Scientist: The binder covers a helix and nearby loops on an MPN domain-containing protein from Sphingomonadales.

The target sequence is: MQVMLSSALHAQMLALAEVAHPHECCGLLFGDDGAIRRMQPVANVSDTPDRAFEIDPAALIAAERAMRQGGERLIGHYHSHPNGRAEPSPCDAASAAADGRLWLVIAGRAITGWRAQSAGALLGRFDPVDLVLAD

The starting minibinder, 78 residues long, is: RLPDVDPSRFSDPRELAEELYRVGRDFLSPPSRARAIDLIERGREDPDALMAALYYLLRKVAGMDEAEAYDIAAQFMN

Folding the sequences together gives this model.
């Protein structure tokens, strides 16, 4: 399954992760089933931001409300791994619902994409997504 | 693993948020407890803060996904 991501958004995600290092950065993704069209950086409100992320609940509520009122579709989120692991962690898998939303993981200069599924290939939760740079 | 909290047994969103906090507080870190308390207290005057408190606790304590937590929190907020 392919999901398109512009070169500009890809570069912006890498830059945000670098600036946040050694903390995890995170944010929301908007678009449709085949394309990420906009990102929204949000505060990482985790107790342990060097090894975990938590998206500000106010930002999630605002995005869900806006989507239900006809706005942009919230399709997932991204976060970075300062430790360099370019895959969702066991903790990510434990936190993820099988809701089909995108999880982008930024590690070093890599960005990998995943969908949260029931019985996914990775950790029983995540199926890999082919991120395609497209302008 | 937390004791079951059944949102359908509540009509008052503040009572649900407070019960979720009471049941789940020992599983929350001190900063997460402080965040939940801040949202509950601000929710006395601010419906958006009360909704955020419900959403946060449904996610963290009841283990609900984003859409489910939003749906339940929205049912209590007009």
């Amino acid at each position: 399954m392919q999901v398109m991501l512009s070169s500009a958004l890809h570069a912006q995600m890498l830059a945000l992760a670098e600036v946040a290092h050694p903390h995890e950065c995170c944010g929301l993704l908007f678009g449709d089933d085949g394309a990420i069209r906009r990102m929204q950086p949000v505060a990482n409100v985790s107790d342990t931001p060097d090894r975990a992320f938590e998206i500000d609940p106010a930002a999630l509520i605002a995005a869900e409300r806006a989507m239900r009122q006809g706005g942009e579709r919230l399709i997932g989120h991204y976060h970075s791994h300062p430790n360099g692991r370019a895959e969702p962690s066991p903790c990510d898998a434990a936190s993820a619902a099988a809701d089909g939303r995108l999880w982008l993981v930024i590690a070093g200069r890599a960005i990998t994409g995943w969908r949260a599924q029931s019985a996914g290939a990775l950790l029983g939760r995540f199926d890999p997504v082919d991120l395609v740079l497209a302008d | 693993r937390l004791p079951d909290v059944d949102p359908s047994r509540f009509s008052d969103p503040r009572e649900l948020a407070e019960e979720l906090y009471r049941v789940g507080r020992d599983f929350l870190s001190p900063p997460s407890r402080a965040r939940a308390i801040d949202l509950i207290e601000r929710g006395r005057e601010d419906p958006d803060a009360l909704m955020a408190a419900l959403y946060y606790l449904l996610r963290k304590v009841a283990g609900m996904d984003e859409a489910e937590a939003y749906d339940i929190a929205a049912q209590f907020m007009n």

What is that surface like?

Colleague: Target Pro57, Leu60 and Ile61 form a hydrophobic patch, with Asp47 and Glu54 in the preceding loop and Glu64, Arg65 and Arg68 further along the helix. All structures and binding outcomes here are computed predictions, not experimental measurements.

Scientist: Binder Met51, in helix 3, rests against target Ile61. What does M51E do?

Colleague: Computed binding is about the same, so the starting design remains the current lead. The glutamate touches target Ile61 and forms salt bridges with Arg65 and Arg68. The cost of partly burying a charge may offset those attractions.

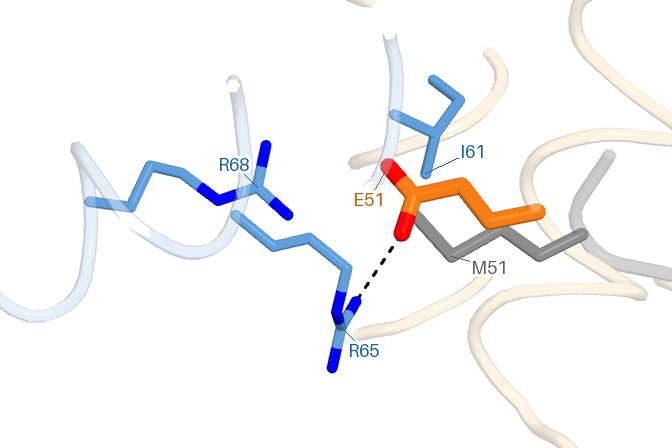
M51E beside target Ile61, Arg65 and Arg68, with the old side chain gray, the new one orange and target residues blue. Only one of the repeated predictions is pictured each time, with dashes for its possible hydrogen bonds; the text follows the consensus of the predictions, so the two can differ.

Scientist: Binder Tyr55 lies across target Pro57, Leu60 and Ile61. How does Y55Q fare?

Colleague: It is predicted to impair binding severely, and the binder can no longer be placed reliably. Glutamine is probably too small and polar to cover that patch as the ring does.

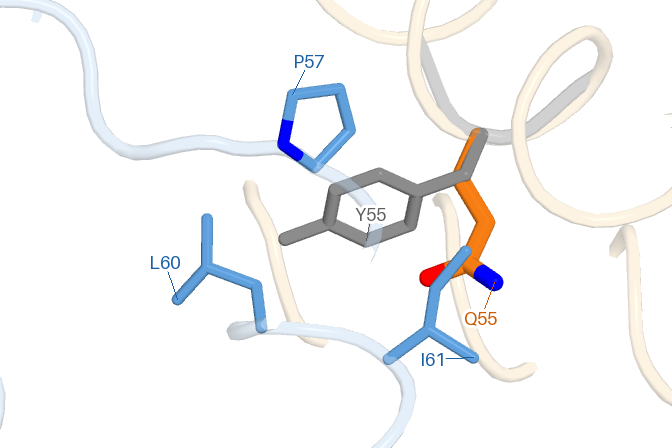
Y55Q overlaid on the earlier pose, with target Pro57, Leu60 and Ile61.

Scientist: Asp65, in a binder loop, grazes target Ala97 and Asp99. What about D65T?

Colleague: Computed binding goes up sharply, making this the current lead. Threonine settles against both residues, although binder Tyr56 loosens from target Glu54 and Pro57. Removing a negative charge beside target Asp99 probably allows the closer approach.

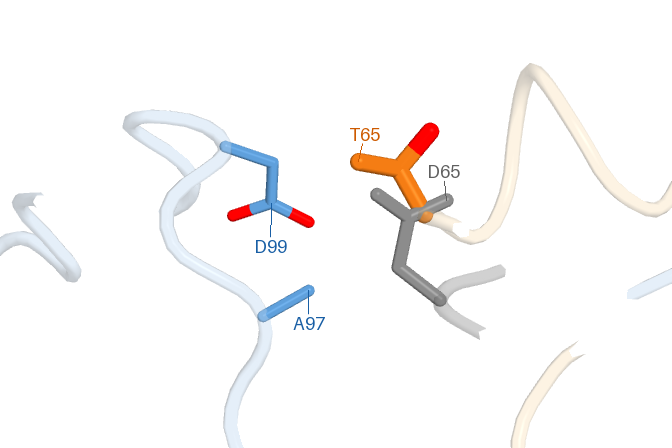
D65T with target Ala97 and Asp99.

Scientist: Binder Met64, in that loop, brushes target Ala97, while binder Ala67, in helix 4, hydrogen-bonds through its backbone to target Arg68. What if M64F and A67R come together?

Colleague: The pair is predicted to be deleterious. The binder shifts, Phe64 finds no lasting partner, and its Arg67 meets target Ala97 and pairs with Asp99. Binder Thr65 loses its contact with that aspartate, which may matter, but neither mutation can be blamed alone.

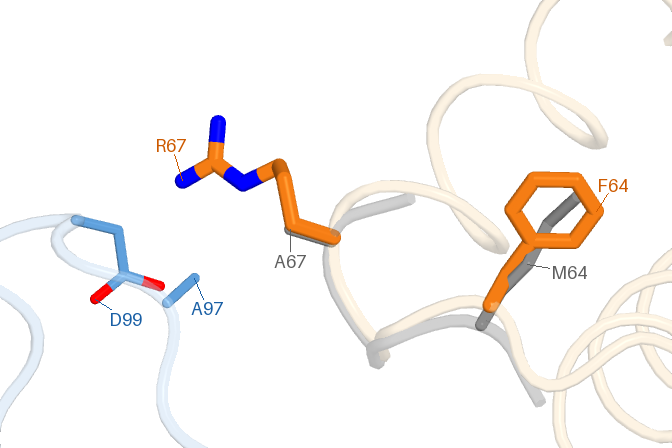
M64F and A67R with target Ala97 and Asp99, the old binder overlaid on the new pose.

Scientist: And A67Q alone, at that same backbone contact with target Arg68?

Colleague: Computed binding goes down. Glutamine only skims target Glu64, Met67, Arg68 and Arg101. A small side chain may be what lets the backbone come close enough to bond.

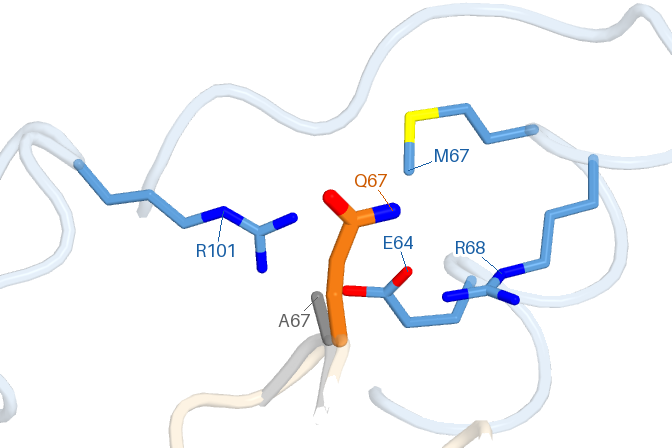
A67Q with target Glu64, Met67, Arg68 and Arg101.

Scientist: Binder Leu28 sits in a loop without consistent target contact. What happens with L28M?

Colleague: It is predicted to be neutral and is not kept. Despite contacts gained elsewhere, methionine also stays clear of the target, which may be why the swap matters little.

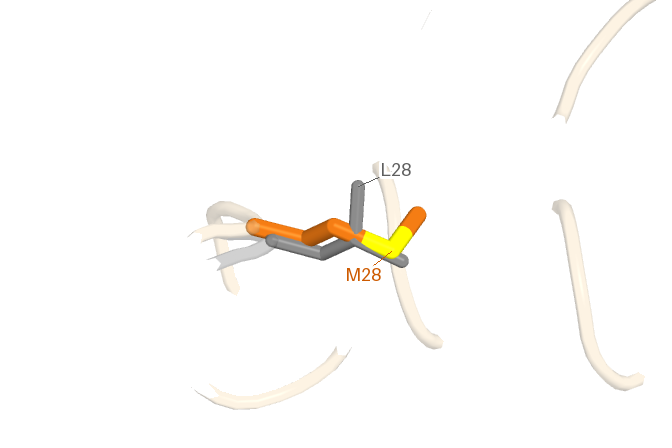
L28M, with no target residue near enough to draw.

Scientist: Binder Tyr70, in helix 4, lies against target Ile61, Glu64, Arg65 and Arg68. What does Y70D do?

Colleague: Computed binding falls steeply, leaving no dependable bound arrangement. Aspartate might attract the arginines, but it probably cannot replace the ring's broad packing and could repel target Glu64.

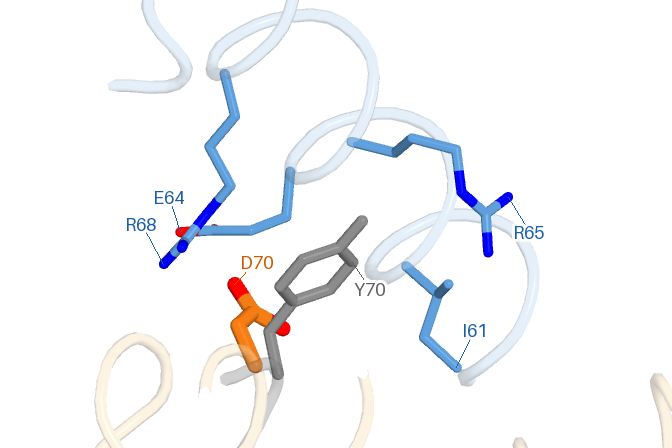
Y70D overlaid on the earlier pose, with target Ile61, Glu64, Arg65 and Arg68.

Scientist: Binder Thr65 contacts target Ala97 and Asp99, and binder Asp71 forms a salt bridge with target Arg68. How about T65D with D71E?

Colleague: This variant is predicted to impair binding. In a shifted pose, the restored aspartate only brushes target Ser95, and the new glutamate loses the bridge. That fits the earlier preference for threonine, though the share due to D71E is unknown.

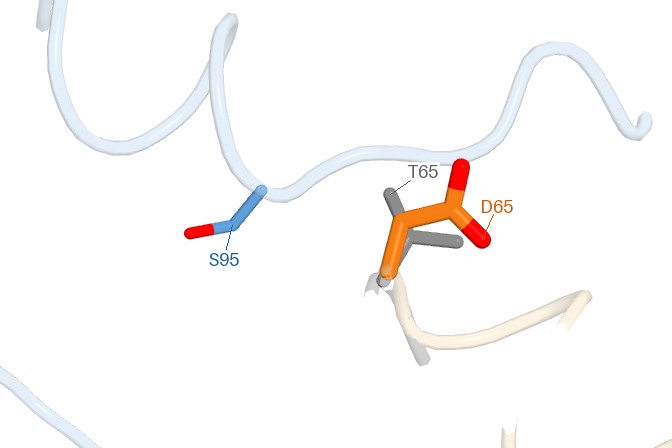
T65D with target Ser95, the old binder overlaid on the new pose.

Scientist: Binder Tyr56, in helix 3, now only grazes target Glu54 and Pro57. What comes of Y56H?

Colleague: Computed binding drops. Both the histidine and binder Arg35 gain packing against target Pro57, so the contacts do not explain the loss.

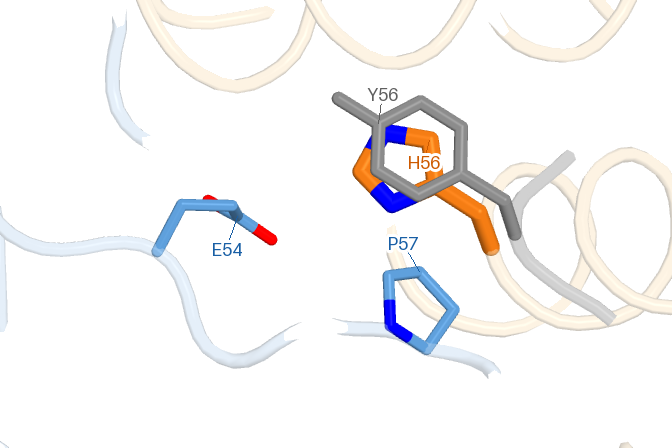
Y56H with target Glu54 and Pro57.

Scientist: Binder Arg59 lightly touches target Leu60, and binder Ala67 still has its backbone bond to target Arg68. What about R59A plus A67I?

Colleague: Together they are predicted to be strongly deleterious, with no trustworthy pose. Branched isoleucine may crowd the backbone contact, or the arginine may be needed; this variant cannot separate the two.

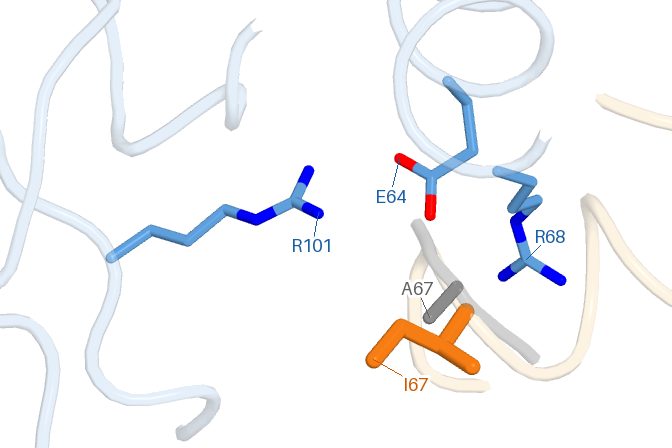
A67I overlaid on the earlier pose, with target Glu64, Arg68 and Arg101.

Scientist: Binder Met51 still rests on target Ile61. What does M51E do in the current lead, which carries D65T?

Colleague: Here it is predicted to improve binding and is carried forward. The salt bridges to target Arg65 and Arg68 form again, but this time the binder shifts, and its Ser29 regains a hydrogen bond to target Asp47. The bridges alone cannot explain the gain, so their value seems to depend on how the rest of the binder sits.

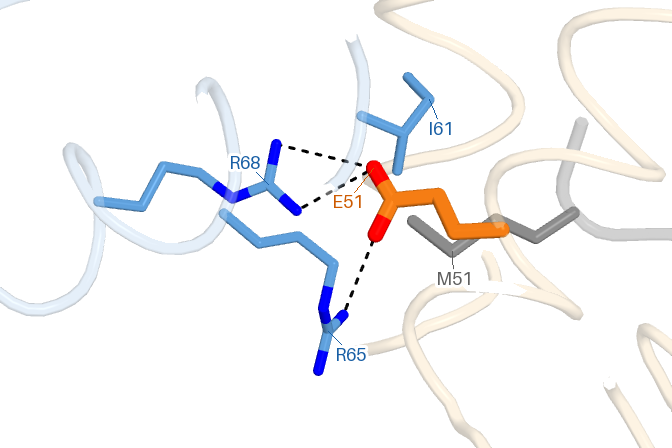
M51E with target Ile61, Arg65 and Arg68.

Scientist: Binder Arg59, in helix 3, now forms a salt bridge with target Glu54. How does R59M fare?

Colleague: Computed binding goes down sharply, and the binder's placement becomes uncertain. Methionine is long but uncharged, suggesting that the positive charge matters. That would also fit the variant containing R59A.

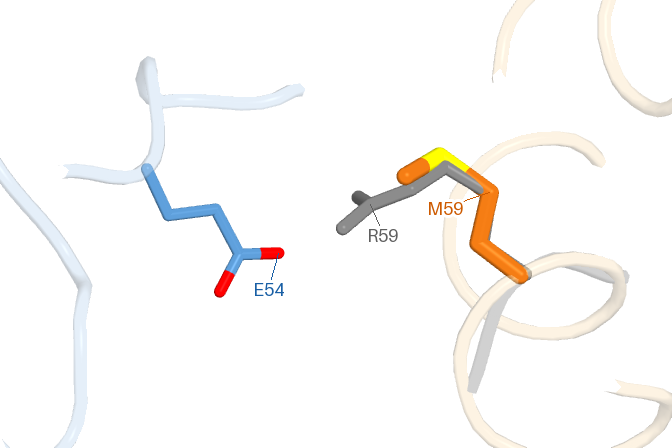
R59M overlaid on the earlier pose, with target Glu54.

Scientist: Earlier in that helix, binder Asp48 pairs with target Arg65, while binder Ala49 has no regular partner. What do D48S and A49F do together?

Colleague: They are predicted to be beneficial, and both join the current lead. Serine gives up the salt bridge and only skims target Ile61, Ala62 and Arg65, while phenylalanine rests on target Ala58. Added hydrophobic contact may outweigh the lost bridge, but neither mutation is tested alone.

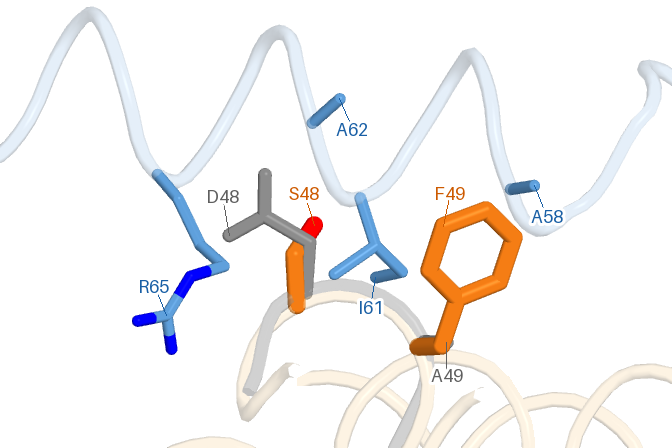
D48S and A49F with target Ala58, Ile61, Ala62 and Arg65.

Scientist: Binder Glu51 touches target Ile61 and bridges to Arg65 and Arg68. What about E51K?

Colleague: It is predicted to impair binding greatly, and no convincing complex emerges. Lysine probably repels the two arginines, whereas neutral methionine is tolerated and glutamate can attract them.

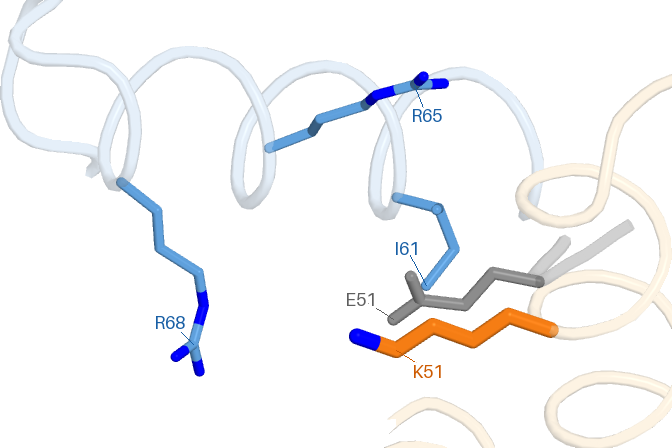
E51K with target Ile61, Arg65 and Arg68.

Scientist: Binder Ser32, in helix 2, just reaches target Asp47. What happens with S32Y?

Colleague: Computed binding plunges, with no reliable pose to inspect. The large ring may simply not fit against this target loop.

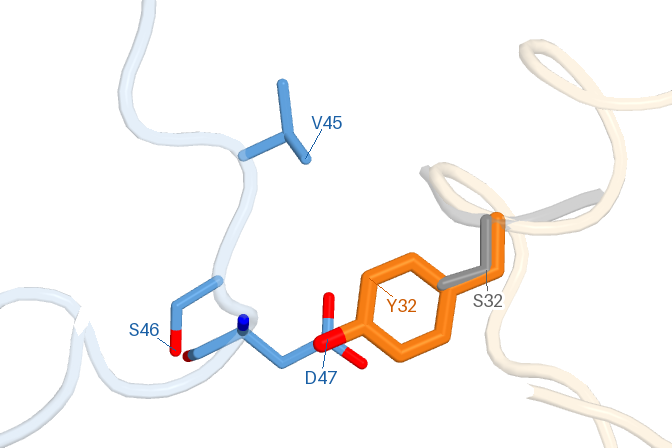
S32Y overlaid on the earlier pose, with target Val45, Ser46 and Asp47.

Scientist: In the same helix, binder Arg35 leans on target Val45 and Pro57. And R35L?

Colleague: Computed binding is essentially unchanged, so arginine stays. Leucine keeps both contacts, and binder Leu39 gains one with target Ala58. Nonpolar packing probably matters more than charge at this position.

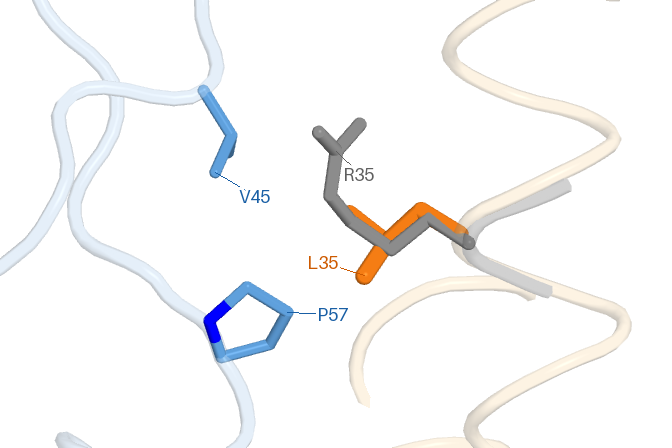
R35L with target Val45 and Pro57.

Scientist: Binder Ala74, in helix 4, has a glancing contact with target Arg68. What does A74R do?

Colleague: The mutation is predicted to be neutral and is not retained. The new arginine lies against target Arg68, where extra packing and like-charge repulsion may cancel.

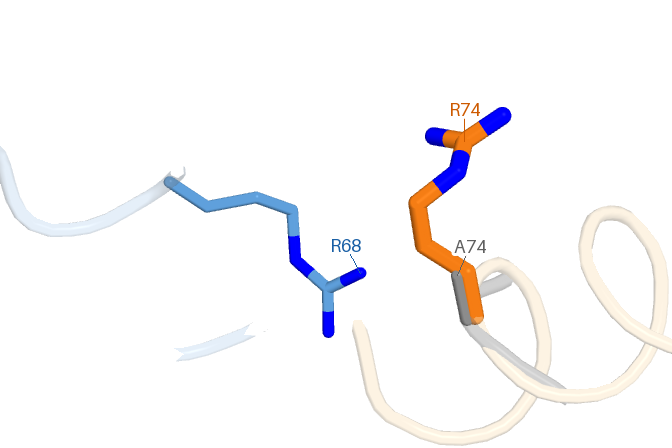
A74R with target Arg68.

Scientist: Which design comes out best overall?

Colleague: The one carrying D48S, A49F, M51E and D65T. Its computed binding is far better than the starting design's, and its interface is modelled with confidence.

Its sequence is: RLPDVDPSRFSDPRELAEELYRVGRDFLSPPSRARAIDLIERGREDPSFLEAALYYLLRKVAGMTEAEAYDIAAQFMN

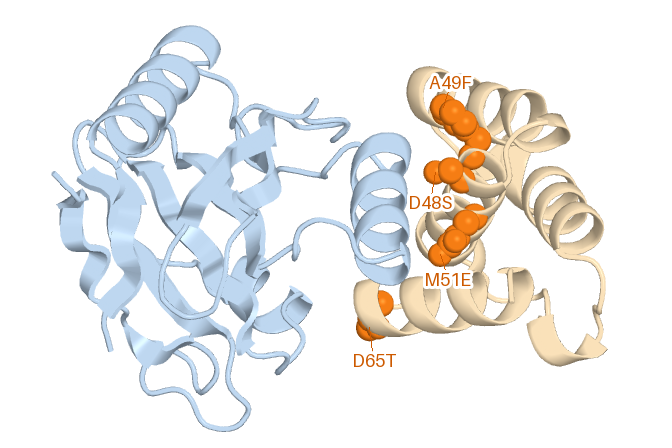
The final complex, with the target pale blue, the binder pale orange and side chains changed from the start as orange spheres.

Scientist: So what does this target want from a binder?

Colleague: The predictions favor an aromatic center, with binder Tyr55 over target Pro57, Leu60 and Ile61, and binder Tyr70 against target Ile61 while hydrogen-bonding to Glu64 and Arg68. Tyrosine is also preferred to histidine at binder position 56. Binder Phe49 extends the packing to target Ala58, though its predicted benefit is seen only together with Ser48.

Around that center they favor complementary charges: binder Arg59 and Lys60 facing target Glu54 and, once Thr65 is in the binder, Glu51 facing target Arg65 and Arg68. They also favor uncharged threonine over aspartate at binder position 65, and small residues at 32 and probably 67. The changes to avoid, by these predictions, are trading the central rings for smaller polar groups, removing the charge at binder position 59, putting a positive one at 51, or adding bulk where the binder's small residues approach the target.